# Nanobody side chains at an Hsp90 activator homologue

The target was an Activator of Hsp90 ATPase homologue 1/2-like C-terminal domain-containing protein from Actinomycetes.

Target sequence: MSTDVRLEHGPEGPVLHFTRRYPHSVERVWAALTEPERMSRWFPCEVEADLRVGGLITFRFGADDVDTAEITELDPPRVLAFTWGGEHLRWTVTPDGDGCVLRLENPVADPGWTANTAAGWDRCLHALAADLDGEELPDRTGPDEALTAHYREVLGPHPLPSPPGRG

Starting nanobody, numbered sequentially along the chain: QVQLVESGGGLVQAGGSLRLSCAASGFTFRFNSMRWYRQAPGKEREWVAAITGSRGSTYYADSVKGRFTISRDNAKNTVYLQMNSLKPEDTAVYYCNVRVRLPGGWTYDYWGQGTQVTVSA

All structures and binding effects here were computed, not measured.

## R35->N and Y59->H

We began with two swaps. The binder's R35, in CDR1, formed salt bridges with the target's D65 and D67 and hydrogen-bonded to the D64 backbone. Y59, in CDR2, rested against the target's V66.

The pair was predicted to destabilize the complex, so the starting design remained the incumbent. Neither replacement held a steady contact, and the binder shifted. Short, neutral asparagine probably could not serve this acidic patch as arginine had.

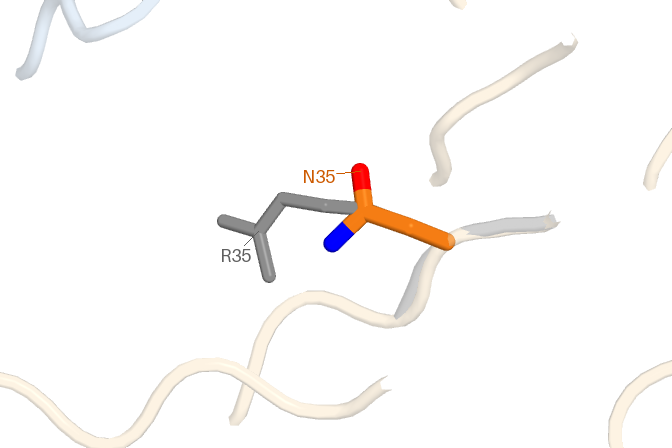
R35->N, with no target residue near enough to draw; close-ups show old side chains in gray, new ones in orange and target residues in blue. Only one of the repeated predictions is pictured each time, with dashes for its possible hydrogen bonds; a bond that most other predictions lack is treated as absent in the text.

## R101->F, W106->Y and Y108->E

In CDR3, R101 touched the target's F61 and W84 and paired with D65. W106 lay against the target's P143, and Y108 against W113 and P164.

This candidate was predicted to destabilize the complex severely. No reliable binding arrangement emerged, leaving any explanation tentative, but the swaps removed a salt bridge and put charge beside a nonpolar surface.

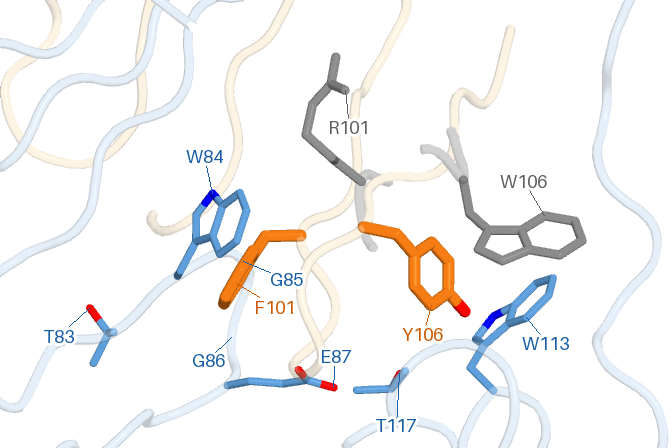
W106->Y and R101->F, shown with target residues including W84, W113 and T117.

## R35->Y and R99->T

Both arginines faced the target's acidic patch: R35 reached D64, D65 and D67, while R99 in CDR3 paired with D64 and D65.

The prediction was a strongly destabilized complex, with no dependable placement of the binder. Removing so much positive charge opposite the aspartates was a likely cause.

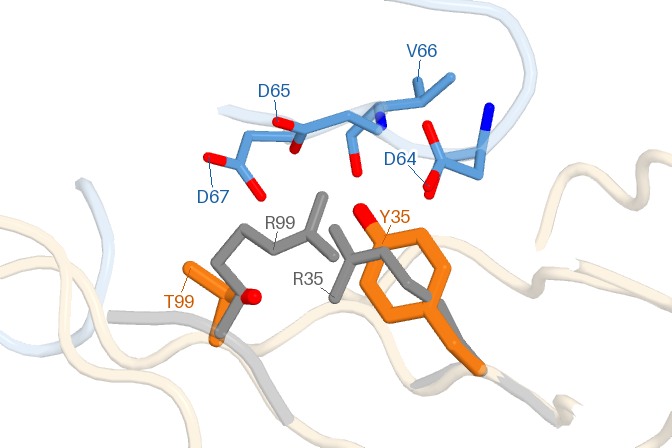
R35->Y and R99->T beside target residues D64 through D67.

## T52->R, R55->S and T107->D

In CDR2, T52 grazed the target's V66 and T68, and R55 leaned on L56. T107 in CDR3 had no regular partner.

Together, the swaps were predicted to destabilize the complex. R52 hydrogen-bonded to the target's backbone at D64 and V66, D107 brushed P143, and S55 lost touch. The binder moved, and its R35, Y37 and W47 gave up contacts with D64. The new bonds apparently failed to repay those losses.

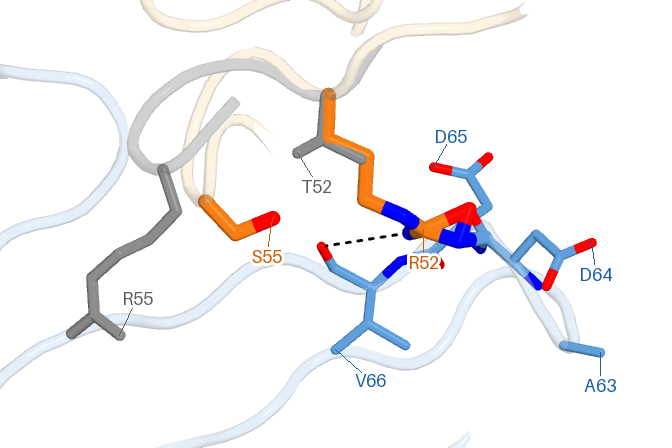
T52->R and R55->S, with target residues A63 through V66.

## G104->I and D109->V

The backbone of the binder's G104 hydrogen-bonded to the target's R123, while D109 only skimmed G165 and R166.

A large destabilization was predicted. I104 reached the target's G120, W121 and C124, but the R123 bond disappeared, and V109 found no partner. The binder shifted, breaking its contacts with L56 and V66. Isoleucine may have been too bulky here, although it was not tested alone.

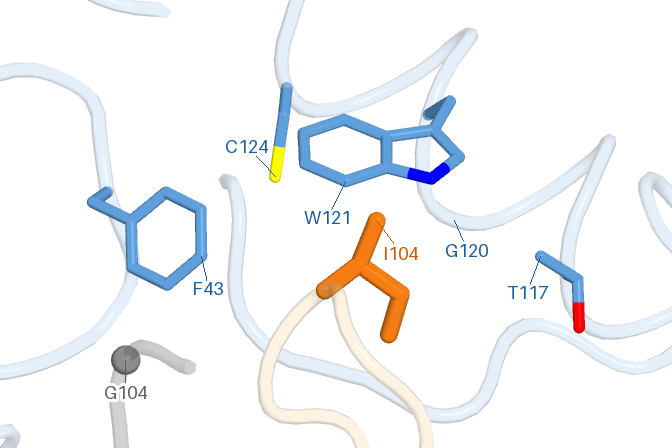
G104->I among target residues F43, T117, G120, W121 and C124.

## S33->Y and T107->S

S33 in CDR1 lightly touched the target's V66 and D67, and T107 made no lasting contact.

These swaps were predicted to destabilize the complex. Y33 merely grazed D67, and S107 remained unengaged. The binder moved and lost its R35 bond to the target's D64 backbone, suggesting that the ring displaced useful contacts.

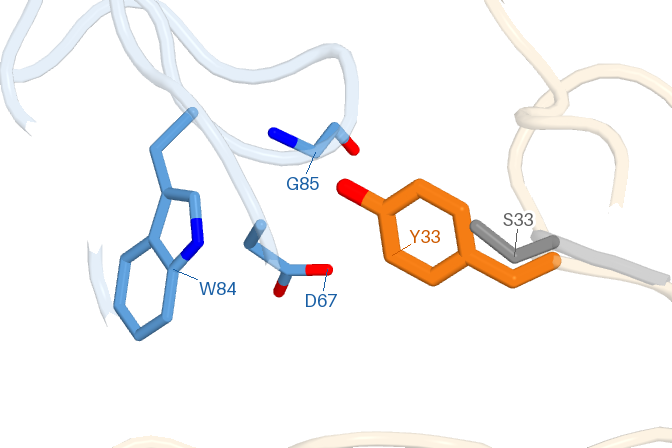
S33->Y near the target's D67, W84 and G85.

## W106->Y and Y108->E

This pair returned with R101 left in place. W106 had rested on the target's P143, and Y108 on W113 and P164.

The candidate was predicted to destabilize the complex. Y106 touched the target's N116 and P143 and hydrogen-bonded to T148 and the D144 backbone, but E108 barely reached W113. Losing the ring at 108 was the likelier cost. The earlier version with R101->F had fared much worse against the same incumbent, which argued for keeping that arginine.

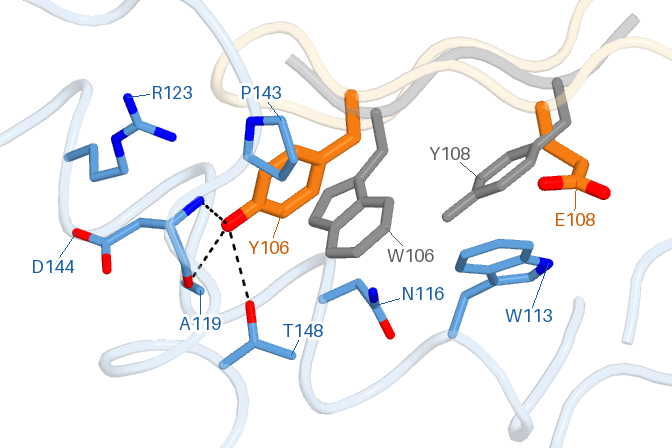
W106->Y and Y108->E, with target residues including W113, N116, P143, D144 and T148.

## R55->Y, R99->W and L102->R

R55 lay on the target's L56, R99 paired with D64 and D65, and L102 sat against W113 and N116.

The modelled complex was sharply destabilized, and the binder could not be placed with confidence. Plausibly, tryptophan was a poor partner for aspartates, and arginine a poor substitute for a packed leucine.

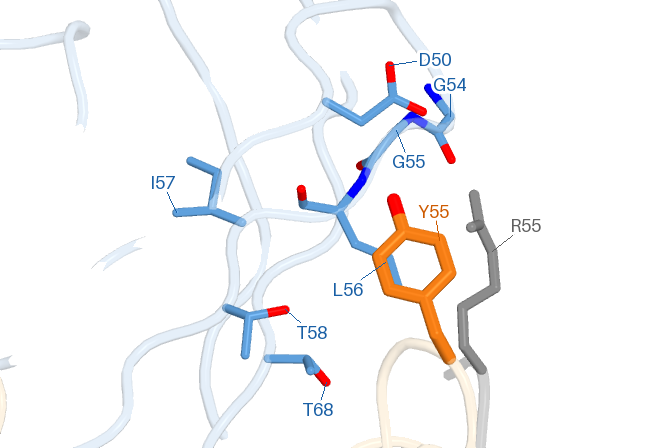
R55->Y near target residues G54, L56, T58 and T68.

## R99->K and Y108->L

Here R99, partner of the target's D64 and D65, became another base. Y108, against W113 and P164, became an aliphatic residue.

Even these mild swaps were predicted to destabilize the complex greatly, and no convincing arrangement was found. Arginine's broad charged group, tyrosine's flat ring, or both may have mattered beyond simple charge and hydrophobicity.

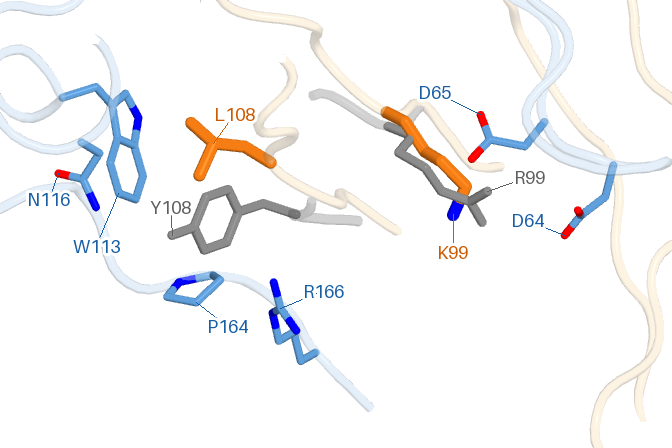
Y108->L and R99->K, with target residues including D64, D65, W113 and P164.

## A50->S and G105->D

Both binder residues made only glancing contact, A50 with the target's D64 and G105 with R123.

This candidate was predicted to stabilize the complex and became the incumbent. S50 hydrogen-bonded to the D64 backbone, while D105 formed a salt bridge with R123 and touched the target's G142. Each swap seemed to supply a nearby polar group with a partner, though their shares could not be separated.

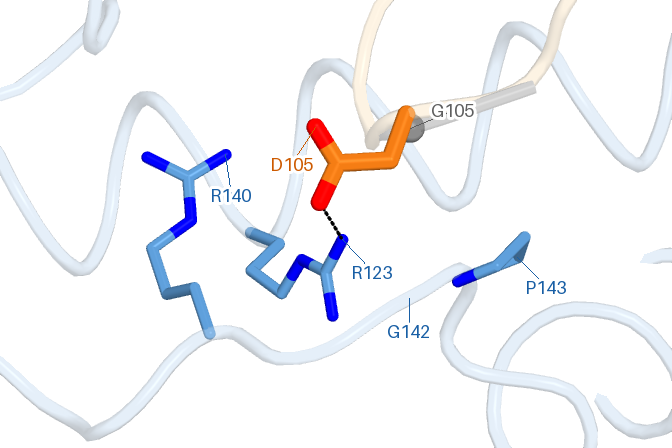
G105->D with the target's R123, R140, G142 and P143.

## S33->Y and Y59->W

In the new incumbent, S33 hydrogen-bonded to the target's D67 and the V66 backbone. Y59 lay against R60 and V66.

Enlarging both was predicted to destabilize the complex substantially. Y33 touched the target's D67 and G85 and bonded to the T68 backbone, while W59 covered V66 and T68. However, the binder's R35 again lost its bond to the D64 backbone, and W47 left A63. Crowding around this patch was a reasonable inference.

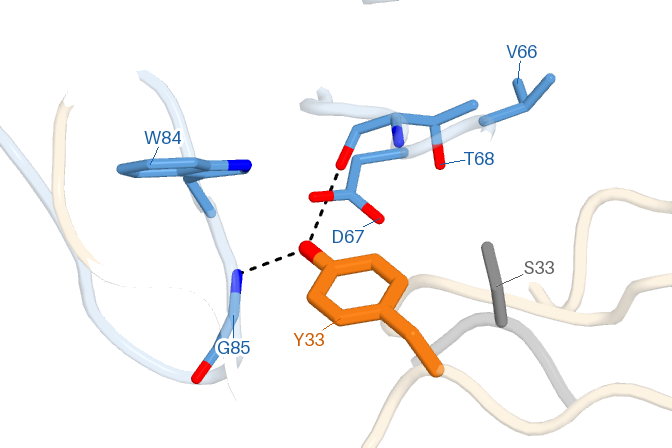
S33->Y with target residues V66, D67, T68, W84 and G85.

## F29->L and W106->Y

F29 in CDR1 had no steady partner, whereas W106 now touched the target's N116, P143 and T148.

The pair was predicted to stabilize the complex, and both swaps were carried forward. The binder shifted, with Y106 lying along the target's A119, G120, R123, P143 and D144 and bonding to the D144 backbone. The binder's R55 gained a salt bridge with the target's E70. Tyrosine's fit may have helped; L29 stayed unengaged, so contacts did not explain any part it played.

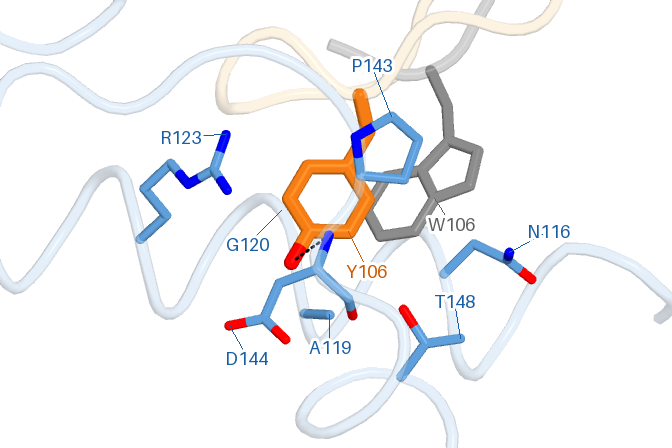
W106->Y among target residues including A119, G120, R123, P143 and D144.

## G53->S, S54->V and Y106->W

In CDR2, G53 had no consistent contact and S54 brushed the target's G85 and G86. Y106 held its place between A119 and D144.

The three swaps were predicted to stabilize the complex, giving us a new incumbent. S53 only grazed G85, but V54 nestled against the target's T68, A69, E70 and T83, its backbone bonding to T68. W106 touched N116, P143, D144 and T148. The binder's R30 and N32 gained the target's E87 and D67, respectively, although R35 lost D65 and S50 lost its D64 bond. Valine's packing on the strands was a plausible source of the gain.

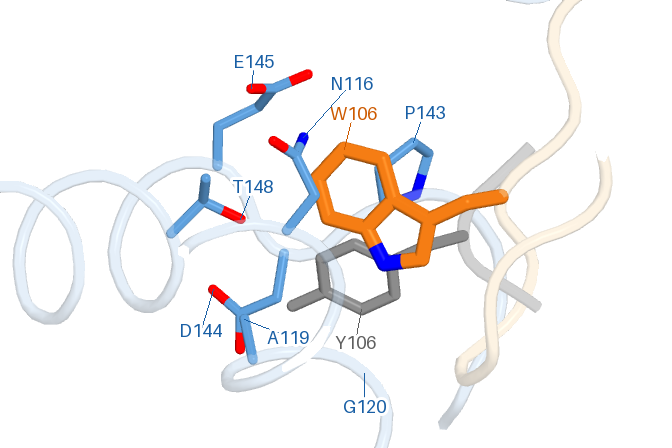
Y106->W with target residues including N116, P143, D144 and T148.

## R101->Y, D105->F and Y108->E

R101 still touched the target's F61 and W84 and paired with D65. D105 now engaged G142 and R166, and Y108 lay on W113, P164 and R166.

Heavy destabilization was predicted. Y101 kept F61 and hydrogen-bonded to D65, F105 reached the target's P44 and R140, and E108 made no steady contact. The new rings probably could not compensate for the missing salt bridges and the loss of Y108.

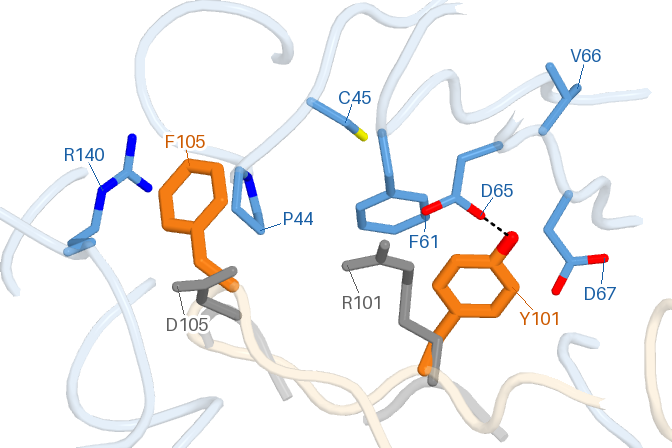
D105->F and R101->Y, with target residues including P44, F61, D65 and R140.

## S50->T, T52->I and R99->L

S50 skimmed the target's D64, T52 touched D67 and hydrogen-bonded to T68, and R99 paired with D65.

This candidate was predicted to leave the complex far less stable. T50 still skimmed D64, I52 kept only D67, and L99 hardly touched D65. The binder's R35 also lost its salt bridge with D64. Nonpolar side chains seemed ill suited to this polar surface.

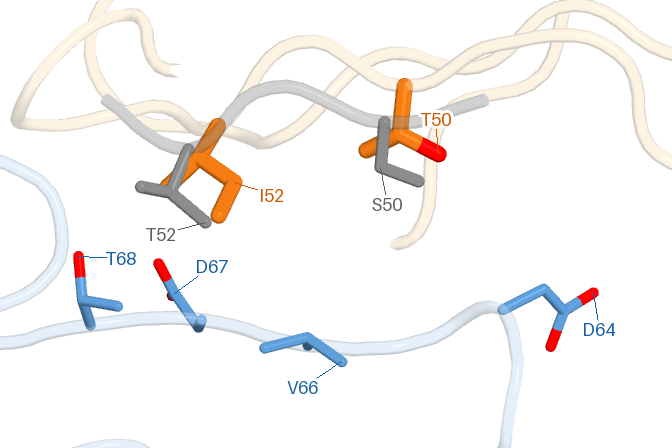
T52->I and S50->T beside the target's D64, V66, D67 and T68.

## R35->Y and L102->W

R35 held the target's D64 through a salt bridge and a backbone hydrogen bond. L102 rested on W113 and N116.

The swaps were predicted to destabilize the complex markedly, and no trustworthy arrangement resulted. Lost charge at 35, excess bulk at 102, or both could have been responsible.

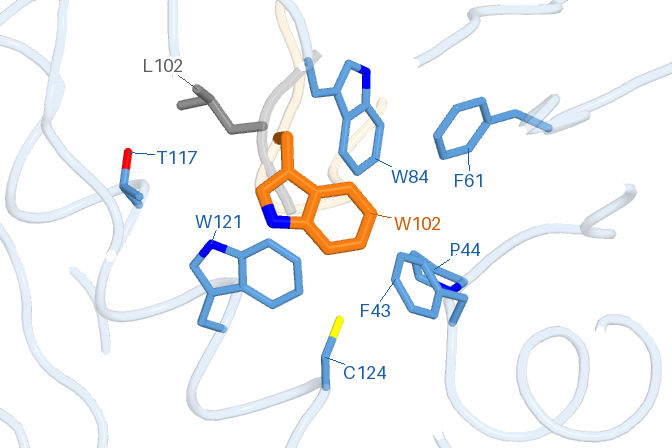
L102->W with target residues including F43, F61, W84 and W121.

## L29->F and V54->S

These swaps restored starting residues. L29 had been brushing the target's G85 and G86, while V54 lay against T68, A69, E70 and T83.

The reversal was predicted to destabilize the complex greatly. F29 had no steady partner, and S54 retained only T68, including the backbone bond. The binder's R30 and N32 lost their holds on E87 and D67. This supported a role for valine's packing, without excluding one for leucine.

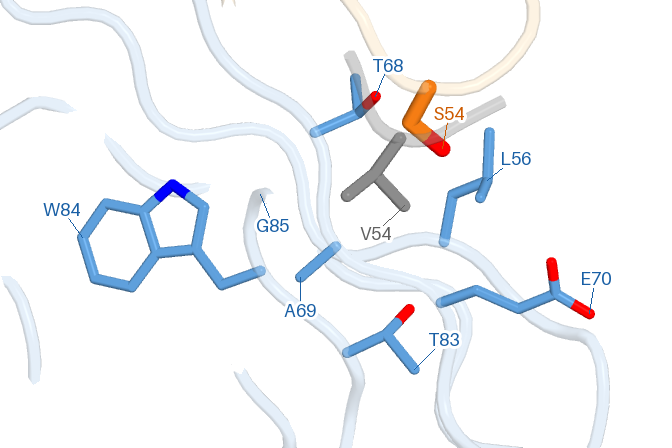
V54->S with target residues including T68, A69, E70 and T83.

## What this target wants

The best design was the incumbent formed by G53->S, S54->V and Y106->W. It differed from the start by F29->L, A50->S, G53->S, S54->V and G105->D, and its complex was predicted to be far more stable, with a confidently modelled interface.

Final sequence: QVQLVESGGGLVQAGGSLRLSCAASGFTLRFNSMRWYRQAPGKEREWVASITSVRGSTYYADSVKGRFTISRDNAKNTVYLQMNSLKPEDTAVYYCNVRVRLPGDWTYDYWGQGTQVTVSA

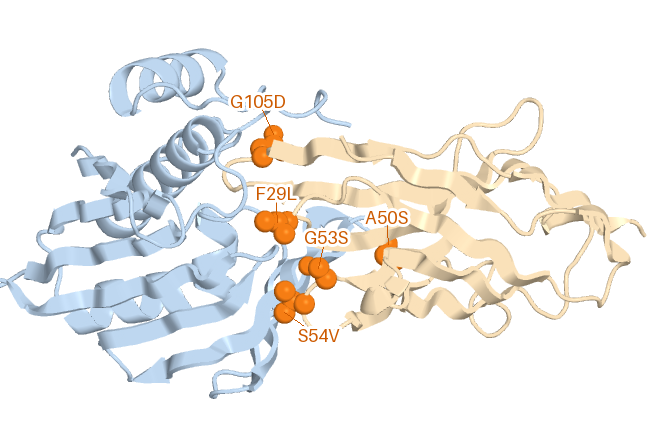
The final complex, with the target pale blue, the binder pale orange and side chains that differ from the start as orange spheres.

Because the swaps came in groups, most preferences remained inferences. The predictions favored arginines at binder positions 35, 99 and 101, facing the target's D64 and D65, with framework Y37 and W47 alongside. They also favored a small residue at 33, a hydroxyl at 52 for the target's T68, and valine at 54 against the neighboring strands.

In CDR3, the favored pattern was L102 against the target's W113, P103 against W121, a compact G104 beside R123, and an acid at 105 within reach of R123 or R166. Position 106 accepted tryptophan or tyrosine over the target's P143, while 108 favored tyrosine against W113 and P164.

The predictions argued against replacing the central arginines, even with lysine at 99, adding bulk at 33, 102 or 104, or putting an acid at 108. New contacts were a poor bargain when established ones around D64 and D65 were lost without enough gained elsewhere.